Client: My target is an HTH gntR-type domain-containing protein from Actinomycetes: MQIRPGNPPPRSPVSRPTYQRIADELRQRIITGIYAPGDRLPSRQAIADEFGAGMGAAAQALRQLVAEGHVVARTGSGTYVRSRPPVRRLTRSWYREARGGSPFRADMSAQSLRGGWECSSETVVAPADIADRLAVEPAAPVMRTRYTFTADDEPVMLSTSYEPLEITRGTPVVLPEDGPHAGRGVVERMREIGQEITYAAEIVTARLAEAEEVDRLGVSRGQVVMVIQRTYSTAERPVETADIVVPVDRYELAYMIPVRQE

My starting design is an 83-residue minibinder: NKKLTEERLQELYSLEGQFDKVLRKIKKSSGEEKKKLIKEALELIEKIMALANQILKDDPDNKRAKFTVKDMKGERKELKKQQ

Here is the predicted structure of the unmutated complex.
């Protein structure tokens, strides 16, 4: 960092704005359980009084906690600590993908939940990043399938999956969720058409949910999501890539990675 | 009935596979070779659409055949642009 002579330095860590100090203290109280899930926080006036601050700083602190996903504002009722249901585990395991049947249903059933989905499929020209992942030419035709996955009829995650038409055209599986292999997952469908998937690559990132995702998942504005960029490959090439969107306040990802000594 | 539709679907998949092979050859070709391959692809499209429409005559709600008709119309339009 370069500091210009005669100008004050950028805001230092020692000198936090008042709203940040308020937010930090309230966040700590939530994390340590002084404010339990479902509890109503003090009013803006009560917060301002406690911290010797203005109403504006208290409001800004609460807005920050809403954006961070720690609290929910209820119009005319106040601000509440977000209920944190037990975080459910999504197992990312090659074994489950290779067993046949729906990996998602298997994950939900292991937790005594009924897994389901709604989906739509459409031929699109491959976006540039999708073409790179699939090792196809830019704008090659791909089948895009958009999923909303449910547990006991509630949306829990989203997926957008892409499969090259050069692989699936001429097969019964060009529409992934129609026909004799619907509901069986990518690995089994591809095996049935002679595409033996030998590995999956996953890149996991996080970001704020986009507006469409907020609506489809029924989550609050400011919800953080994990994005799993998964690509399935045979020994010869990639055959499917997907972006899987998972709310972090509902799910954790668990990996079981076999270790072989050769 | 169901057995006849299944047999026609298997034939449809075979013709679509042939079409994809010709498409891959077109992408690697130029000049007169490309023109010849485009003509071959267009002939395959007509055979594929005829079979898909035959399936739809007996099973109007067949999503796989509906997809084929739409897909082949799009491919035909693109190939005619290259003639």
């Amino acid at each position: 960092m370069q500091i210009r002579p005669g100008n004050p330095p950028p805001r230092s860590p020692v000198s936090r704005p008042t709203y940040q100090r308020i937010a930090d203290e309230l966040r700590q109280r939530i994390i340590t359980g002084i404010y339990a899930p479902g509890d109503r926080l003090p009013s803006r006036q009560a917060i301002a009084d406690e911290f010797g601050a203005g109403m504006g700083a208290a409001a800004q602190a609460l807005r920050q906690l809403v954006a961070e996903g720690h609290v929910v504002a209820r119009t005319g009722s106040g601000t509440y600590v977000r209920s944190r249901p037990p975080v459910r585990r999504l197992t990312r395991s090659w074994y489950r993908e290779a067993r046949g049947g729906s990996p998602f249903r298997a994950d939900m059933s292991a937790q005594s939940l009924r897994g389901g989905w709604e989906c739509s499929s459409e031929t699109v020209v491959a976006p540039a990043d999708i073409a790179d992942r699939l090792a196809v030419e830019p704008a090659a035709p791909v089948m895009r399938t958009r999923y909303t996955f449910t547990a006991d009829d509630e949306p829990v995650m989203l997926s957008t999956s892409y499969e090259p038409l050069e692989i699936t055209r001429g097969t019964p599986v060009v529409l992934p969720e129609d026909g004799p292999h619907a509901g069986r997952g990518v690995v089994e469908r591809m095996r049935e058409i002679g595409q033996e998937i030998t590995y999956a690559a996953e890149i996991v990132t996080a970001r704020l949910a986009e507006a469409e995702e907020v609506d489809r998942l029924g989550v609050s504005r400011g919800q953080v999501v994990m994005v799993i960029q998964r690509t399935y490959s045979t020994a010869e090439r990639p055959v499917e890539t997907a972006d899987i969107v998972v709310p972090v306040d509902r799910y954790e990802l668990a990996y079981m990675i076999p270790v072989r000594q050769e | 009935n169901k057995k006849l539709t299944e047999e026609r679907l298997q034939e449809l998949y075979s013709l679509e596979g042939q079409f994809d092979k010709v498409l891959r050859k077109i992408k690697k070709s130029s000049g007169e070779e490309k023109k010849k391959l485009i003509k071959e692809a267009l002939e395959l499209i007509e055979k594929i659409m005829a079979l898909a429409n035959q399936i739809l005559k007996d099973d109007p709600d067949n999503k796989r055949a509906k997809f084929t008709v739409k897909d082949m119309k799009g491919e035909r339009k693109e190939l005619k642009k290259q003639q």

Where does it sit?

Consultant: Its helices 1 and 3 face a target loop running through R169 to D178. Binder residues D20, D71 and E75 form salt bridges with target R169, while binder Y13 and F67 pack nearby. All structures and outcomes here are computed predictions, with no lab measurement behind them.

Client: Would D20N+L42I+R64H+T68A be a gain or a loss for binding?

Consultant: A large predicted gain. On helix 1, N20 gives up the aspartate's salt bridge but hydrogen-bonds to target R169 and to the backbone of L165, E166 and R169. Unlike a carboxylate, its amide can donate hydrogen bonds. On helix 3, R64 contacts target V174 and the T171 backbone, whereas H64 rests against P172 and L175 and bonds to the D178 backbone.

Elsewhere, binder K27 gains a salt bridge to target E166, and binder E16 loses its bond to target G170. Positions 42 and 68 make no steady contact, so N20 and H64 are the likely contributors, though neither is isolated. All four mutations carry forward.

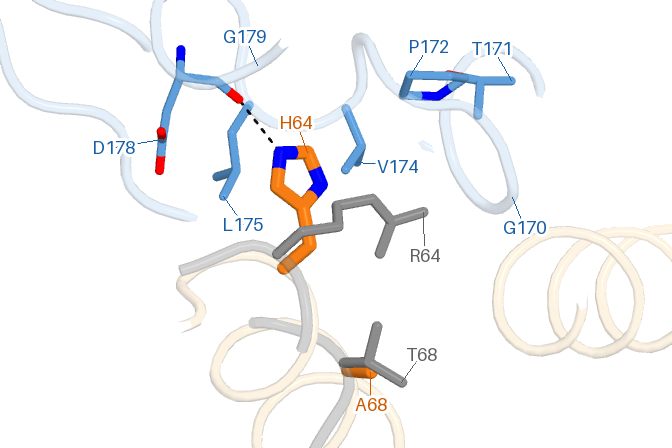
R64H and T68A near target P172, L175 and D178, with old side chains gray, new ones orange and target residues blue. Each close-up shows one of several predicted models, with close polar atoms joined by dashes; the text follows the consensus of the predictions, so the two can differ.

Client: Is the R24K+K63T+F67A+E75W mutant stronger or weaker than the best design so far?

Consultant: Far weaker in prediction, with no reliable placement on the target. Alanine removes the F67 ring that covers target M143, L165, V174 and L175, and tryptophan cannot replace the E75 salt bridge to target R169. Either could matter, as could changing K63, which lies against target D178.

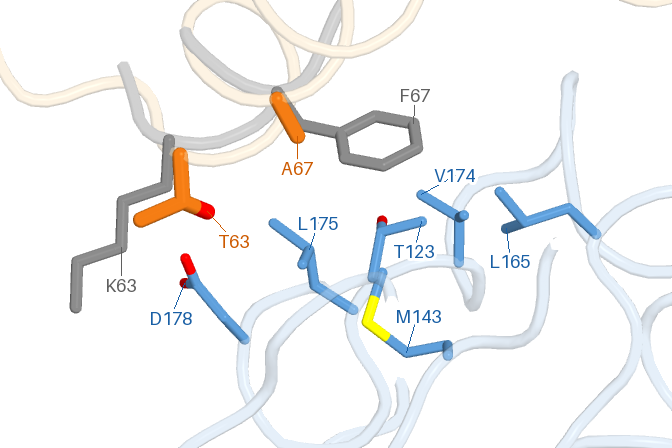
F67A and K63T laid onto the earlier pose, beside target M143, V174, L175 and D178.

Client: Comment on whether E16Q+R24Q+M72A favours or disfavours binding.

Consultant: It favours predicted binding, and this mutant becomes the best design so far. The contacts don't explain why. On helix 1, E16 packs against target G170, while Q16 only grazes R169 and G170. Position 24 brushes target E166 either way. On helix 3, A72 loses the methionine's faint touch on target R169, and F67 slips off target L175.

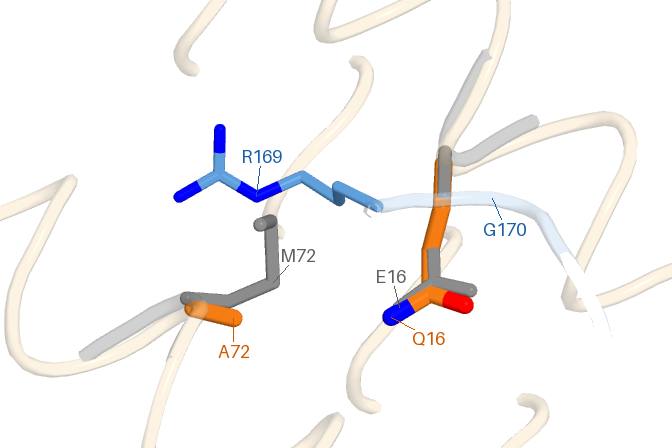
E16Q and M72A near target R169 and G170.

Client: Would swapping the best design so far for the N20E+E43K+H64Q mutant improve our hit?

Consultant: No, a major predicted setback, without a dependable pose. Glutamate is longer than N20 and cannot donate to the target backbone, while glutamine lacks the H64 ring that meets target P172 and L175. These seem likelier causes than E43K, on helix 2, where the original residue has no steady contact.

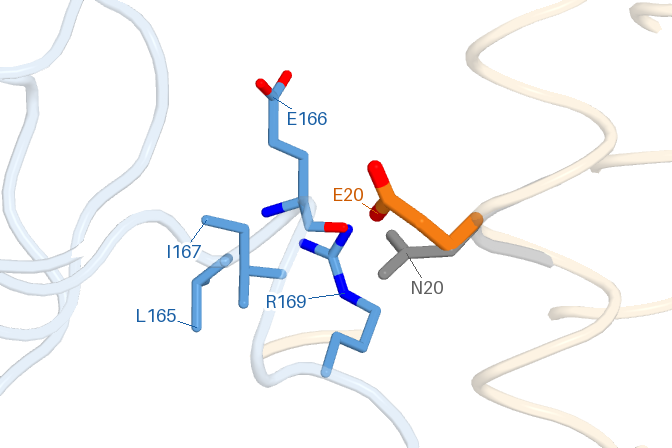
N20E laid onto the earlier pose, near target L165, E166 and R169.

Client: Is the S14P+A41G+I45T+E46V mutant a stronger binder than the best design so far?

Consultant: No, it is predicted to be equivalent and isn't kept. These positions on helices 1 and 2 make no lasting target contact before or after. Binder F19 leaves target R169, and N20 loses its bonds to the target backbone at L165 and R169, so those particular contacts appear dispensable here.

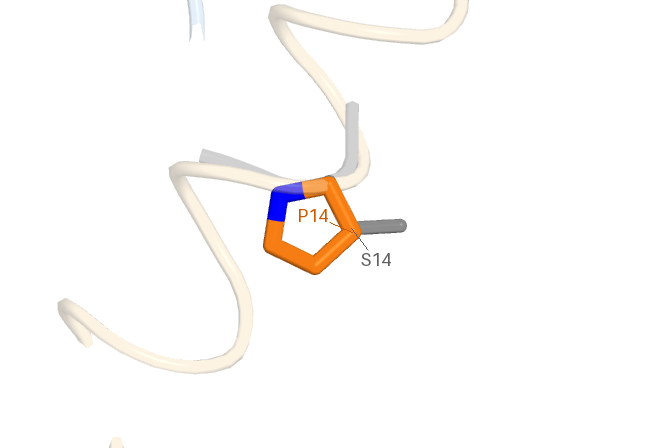
S14P, with no target residue close enough to draw.

Client: What's the verdict on N20S+N62D+H64N?

Consultant: Unfavourable, with much weaker predicted binding. S20 still lies against target R169 but makes none of the asparagine's hydrogen bonds. N64 merely skims target V174, L175 and D178, losing the histidine's packing and backbone bond. Both replacements may be too small for their sites. Binder loop position 62 stays out of contact.

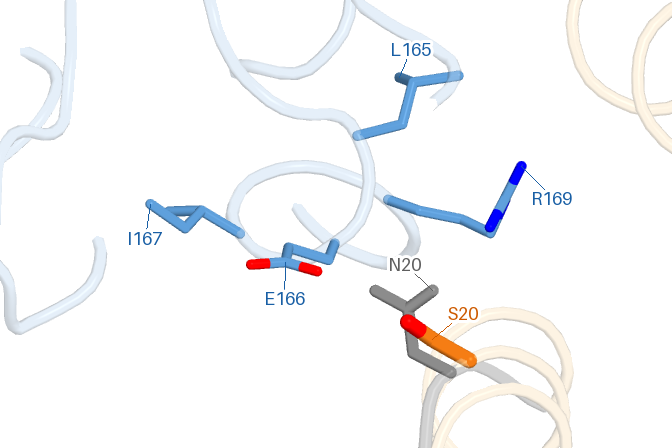
N20S beside target L165, E166 and R169.

Client: Would Q16W+H64F+F67Y be a gain or a loss?

Consultant: A predicted loss, despite added contacts. W16 settles against target R169, G170 and V174, and Y67 gains a hydrogen bond to target T123. F64 packs broadly along the target loop but cannot make the histidine's bond to the D178 backbone, and binder N20 loses some backbone bonding. Extra packing may not compensate for that polar fit.

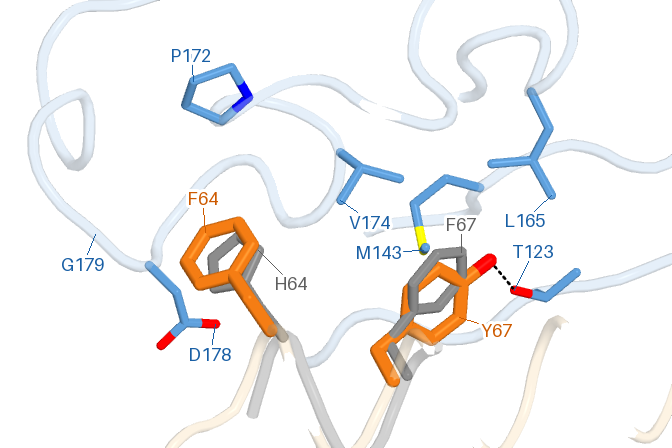
H64F and F67Y among target T123, M143, P172, V174 and D178.

Client: Is the Y13L+L23Y+H64N+E75G mutant stronger or weaker than the best design so far?

Consultant: Much weaker, as modelled. On helix 1, L13 retains the tyrosine's contacts with target G170, T171 and P172, while Y23 loses a marginal touch on R169. N64 again only skims the target, and G75 abandons the salt bridge to R169. Glycine can also destabilise a helix, so I suspect the helix 3 mutations most.

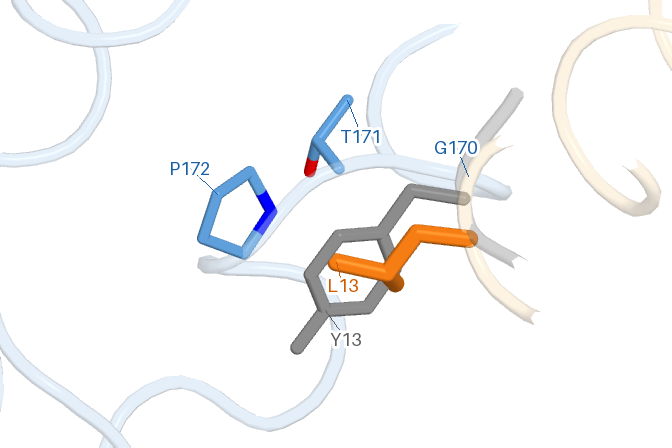
Y13L against target G170, T171 and P172.

Client: Does F19I+N20T+L23V+K27R favour or disfavour binding?

Consultant: It strongly disfavours predicted binding. I19 and V23 lose touch with target R169, T20 lacks the asparagine's hydrogen bonds, and R27 fails to keep the lysine's salt bridge to target E166. Isoleucine, threonine and valine all branch close to the backbone, which may also suit helix 1 poorly.

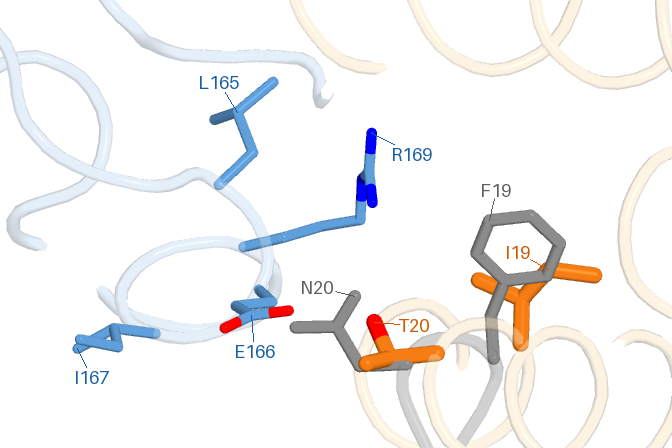
N20T and F19I near target L165, E166 and R169.

Client: Would switching to the Y13F+K63Y+H64F mutant improve our hit?

Consultant: No, a large setback is predicted. F13 keeps the tyrosine's packing partners. Y63 extends beyond the lysine's contact with target D178 to L175 and G179, bonding to the G179 backbone. F64 reaches target P180 but again lacks the D178 backbone bond. That loss is a plausible cause, though it can't be separated from the other mutations.

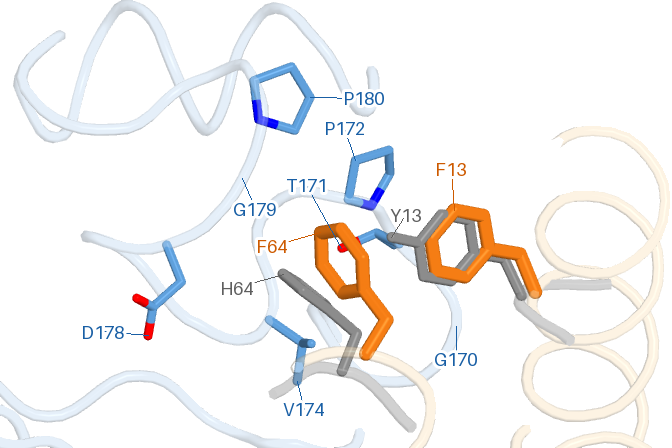
H64F and Y13F along target G170, P172, D178 and P180.

Client: Is the N20M+K27M+F67L+D71L mutant stronger than the best design so far?

Consultant: No, it is expected to be far weaker, and its position on the target is uncertain. Nonpolar side chains cannot reproduce the N20 hydrogen bonds or the salt bridges from K27 to target E166 and from D71 to target R169. Leucine also offers less packing surface than F67.

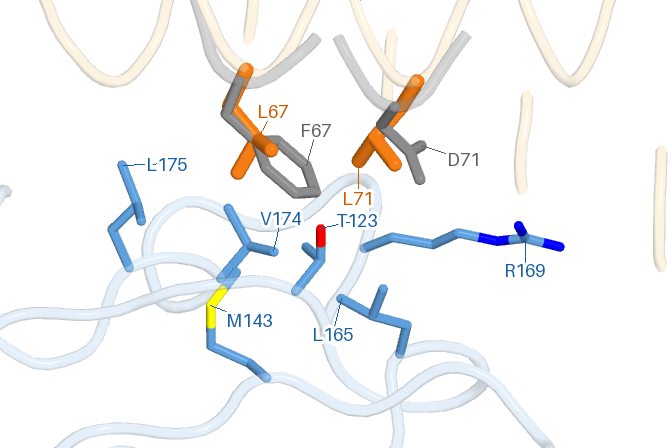
F67L and D71L near target M143, L165, R169 and V174.

Client: What's the verdict on L23F+F67I+D71E?

Consultant: Very unfavourable for predicted binding, and no convincing pose emerges. I67 remains hydrophobic but lacks the ring that meets target M143, L165 and V174. E71 keeps the charge that pairs with target R169 but adds length, and F23 adds bulk where leucine just grazes that arginine. Shape may therefore matter alongside chemical class.

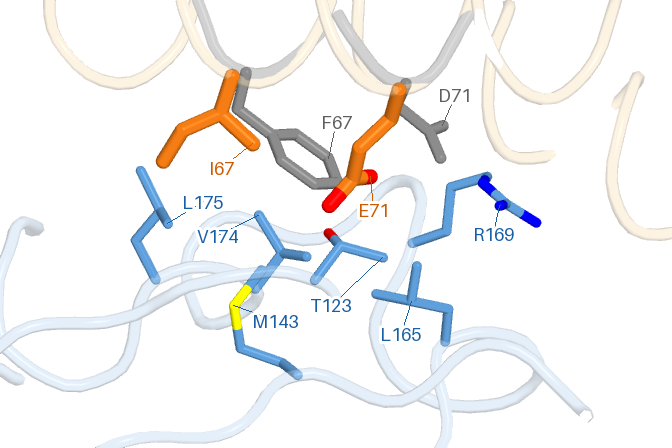
F67I and D71E laid onto the earlier pose, near target M143, L165, R169 and V174.

Client: Would I45T+I48V+K70R+Q82M be a gain or a loss?

Consultant: Neither, by prediction, so the best design so far stays. These positions on helices 2 and 3 have no steady target contact in either form. Binder N20 loses its bond to the target R169 backbone, again without evident cost.

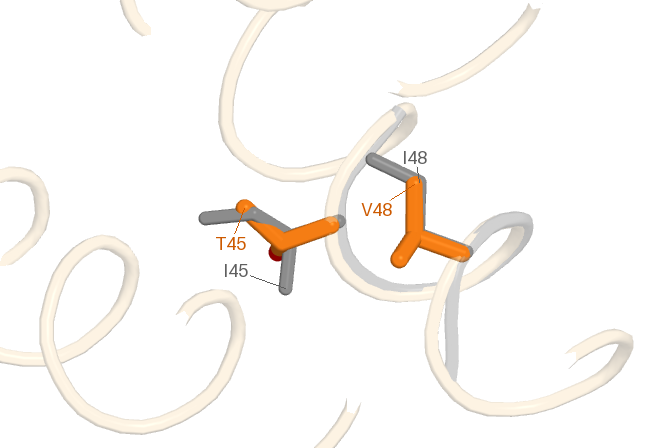
I45T and I48V, with no target residue near enough to show.

Client: Is the L23S+K63A+D71G+E75R mutant stronger or weaker than the best design so far?

Consultant: Far weaker in prediction, with no trustworthy pose. D71 and E75 are the acidic partners of target R169. Removing one charge and reversing the other probably turns attraction into repulsion. Trimming K63 beside target D178, and L23 near R169, may contribute.

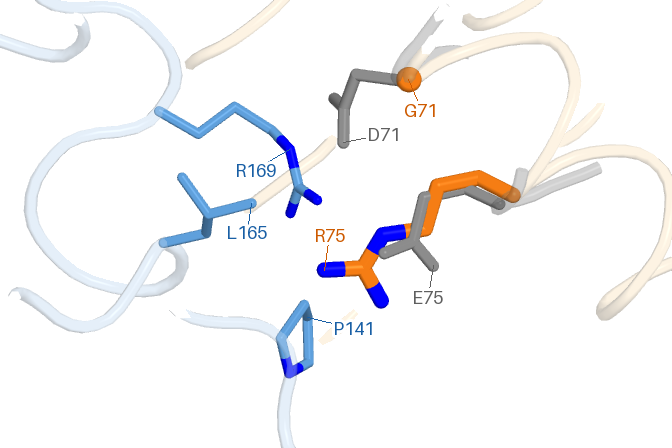
E75R and D71G laid onto the earlier pose, near target P141, L165 and R169.

Client: Comment on whether Q16L+Q24R+K63I+E75Y favours or disfavours binding.

Consultant: It heavily disfavours computed binding. L16 packs against target R169 and R24 bonds to the target E166 backbone, where the glutamines make only glancing contact. I63 adds target L175. However, Y75 replaces the salt bridge to R169 with a hydrogen bond, binder Y13 leaves target G170, and N20 loses some backbone bonding. The missing charge at 75 is a reasonable suspect.

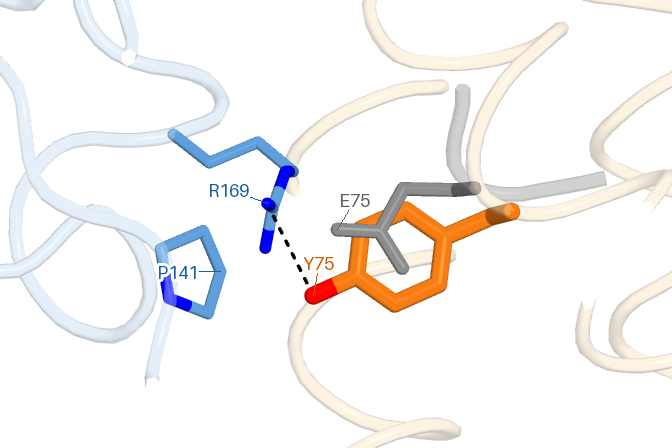
E75Y beside target P141 and R169.

Client: Which design is best overall?

Consultant: The one combining D20N+L42I+R64H+T68A with E16Q+R24Q+M72A. Its interface is confidently modelled, and it is predicted to bind far better than the start. Its sequence is: NKKLTEERLQELYSLQGQFNKVLQKIKKSSGEEKKKLIKEAIELIEKIMALANQILKDDPDNKHAKFAVKDAKGERKELKKQQ

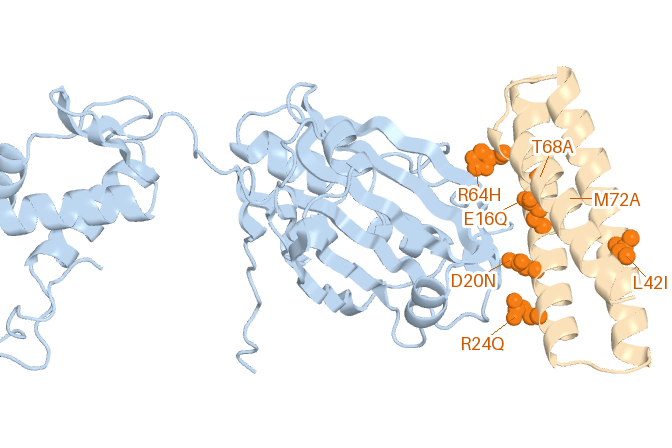
The final complex, with the target pale blue, the binder pale orange and side chains that differ from the start as orange spheres.

Client: What does this target want from a binder?

Consultant: The predictions favour surrounding target R169 with an asparagine at binder position 20, which also bonds to the neighbouring backbone, and the acids D71 and E75. They favour a phenylalanine at 67 on the hydrophobic patch of target M143, L165 and V174, and a histidine at 64, which combines packing on P172 and L175 with a bond to the D178 backbone. Around these, binder Y13 covers target G170 to P172, F19 leans on R169, K27 pairs with E166, and K63 rests on D178.

They argue against removing the acids, replacing N20, H64 or F67 even with similar residues, or trading polar contacts for bulk. Mutations away from the interface look largely neutral. Since every mutant changes several residues, each single-position preference remains an inference.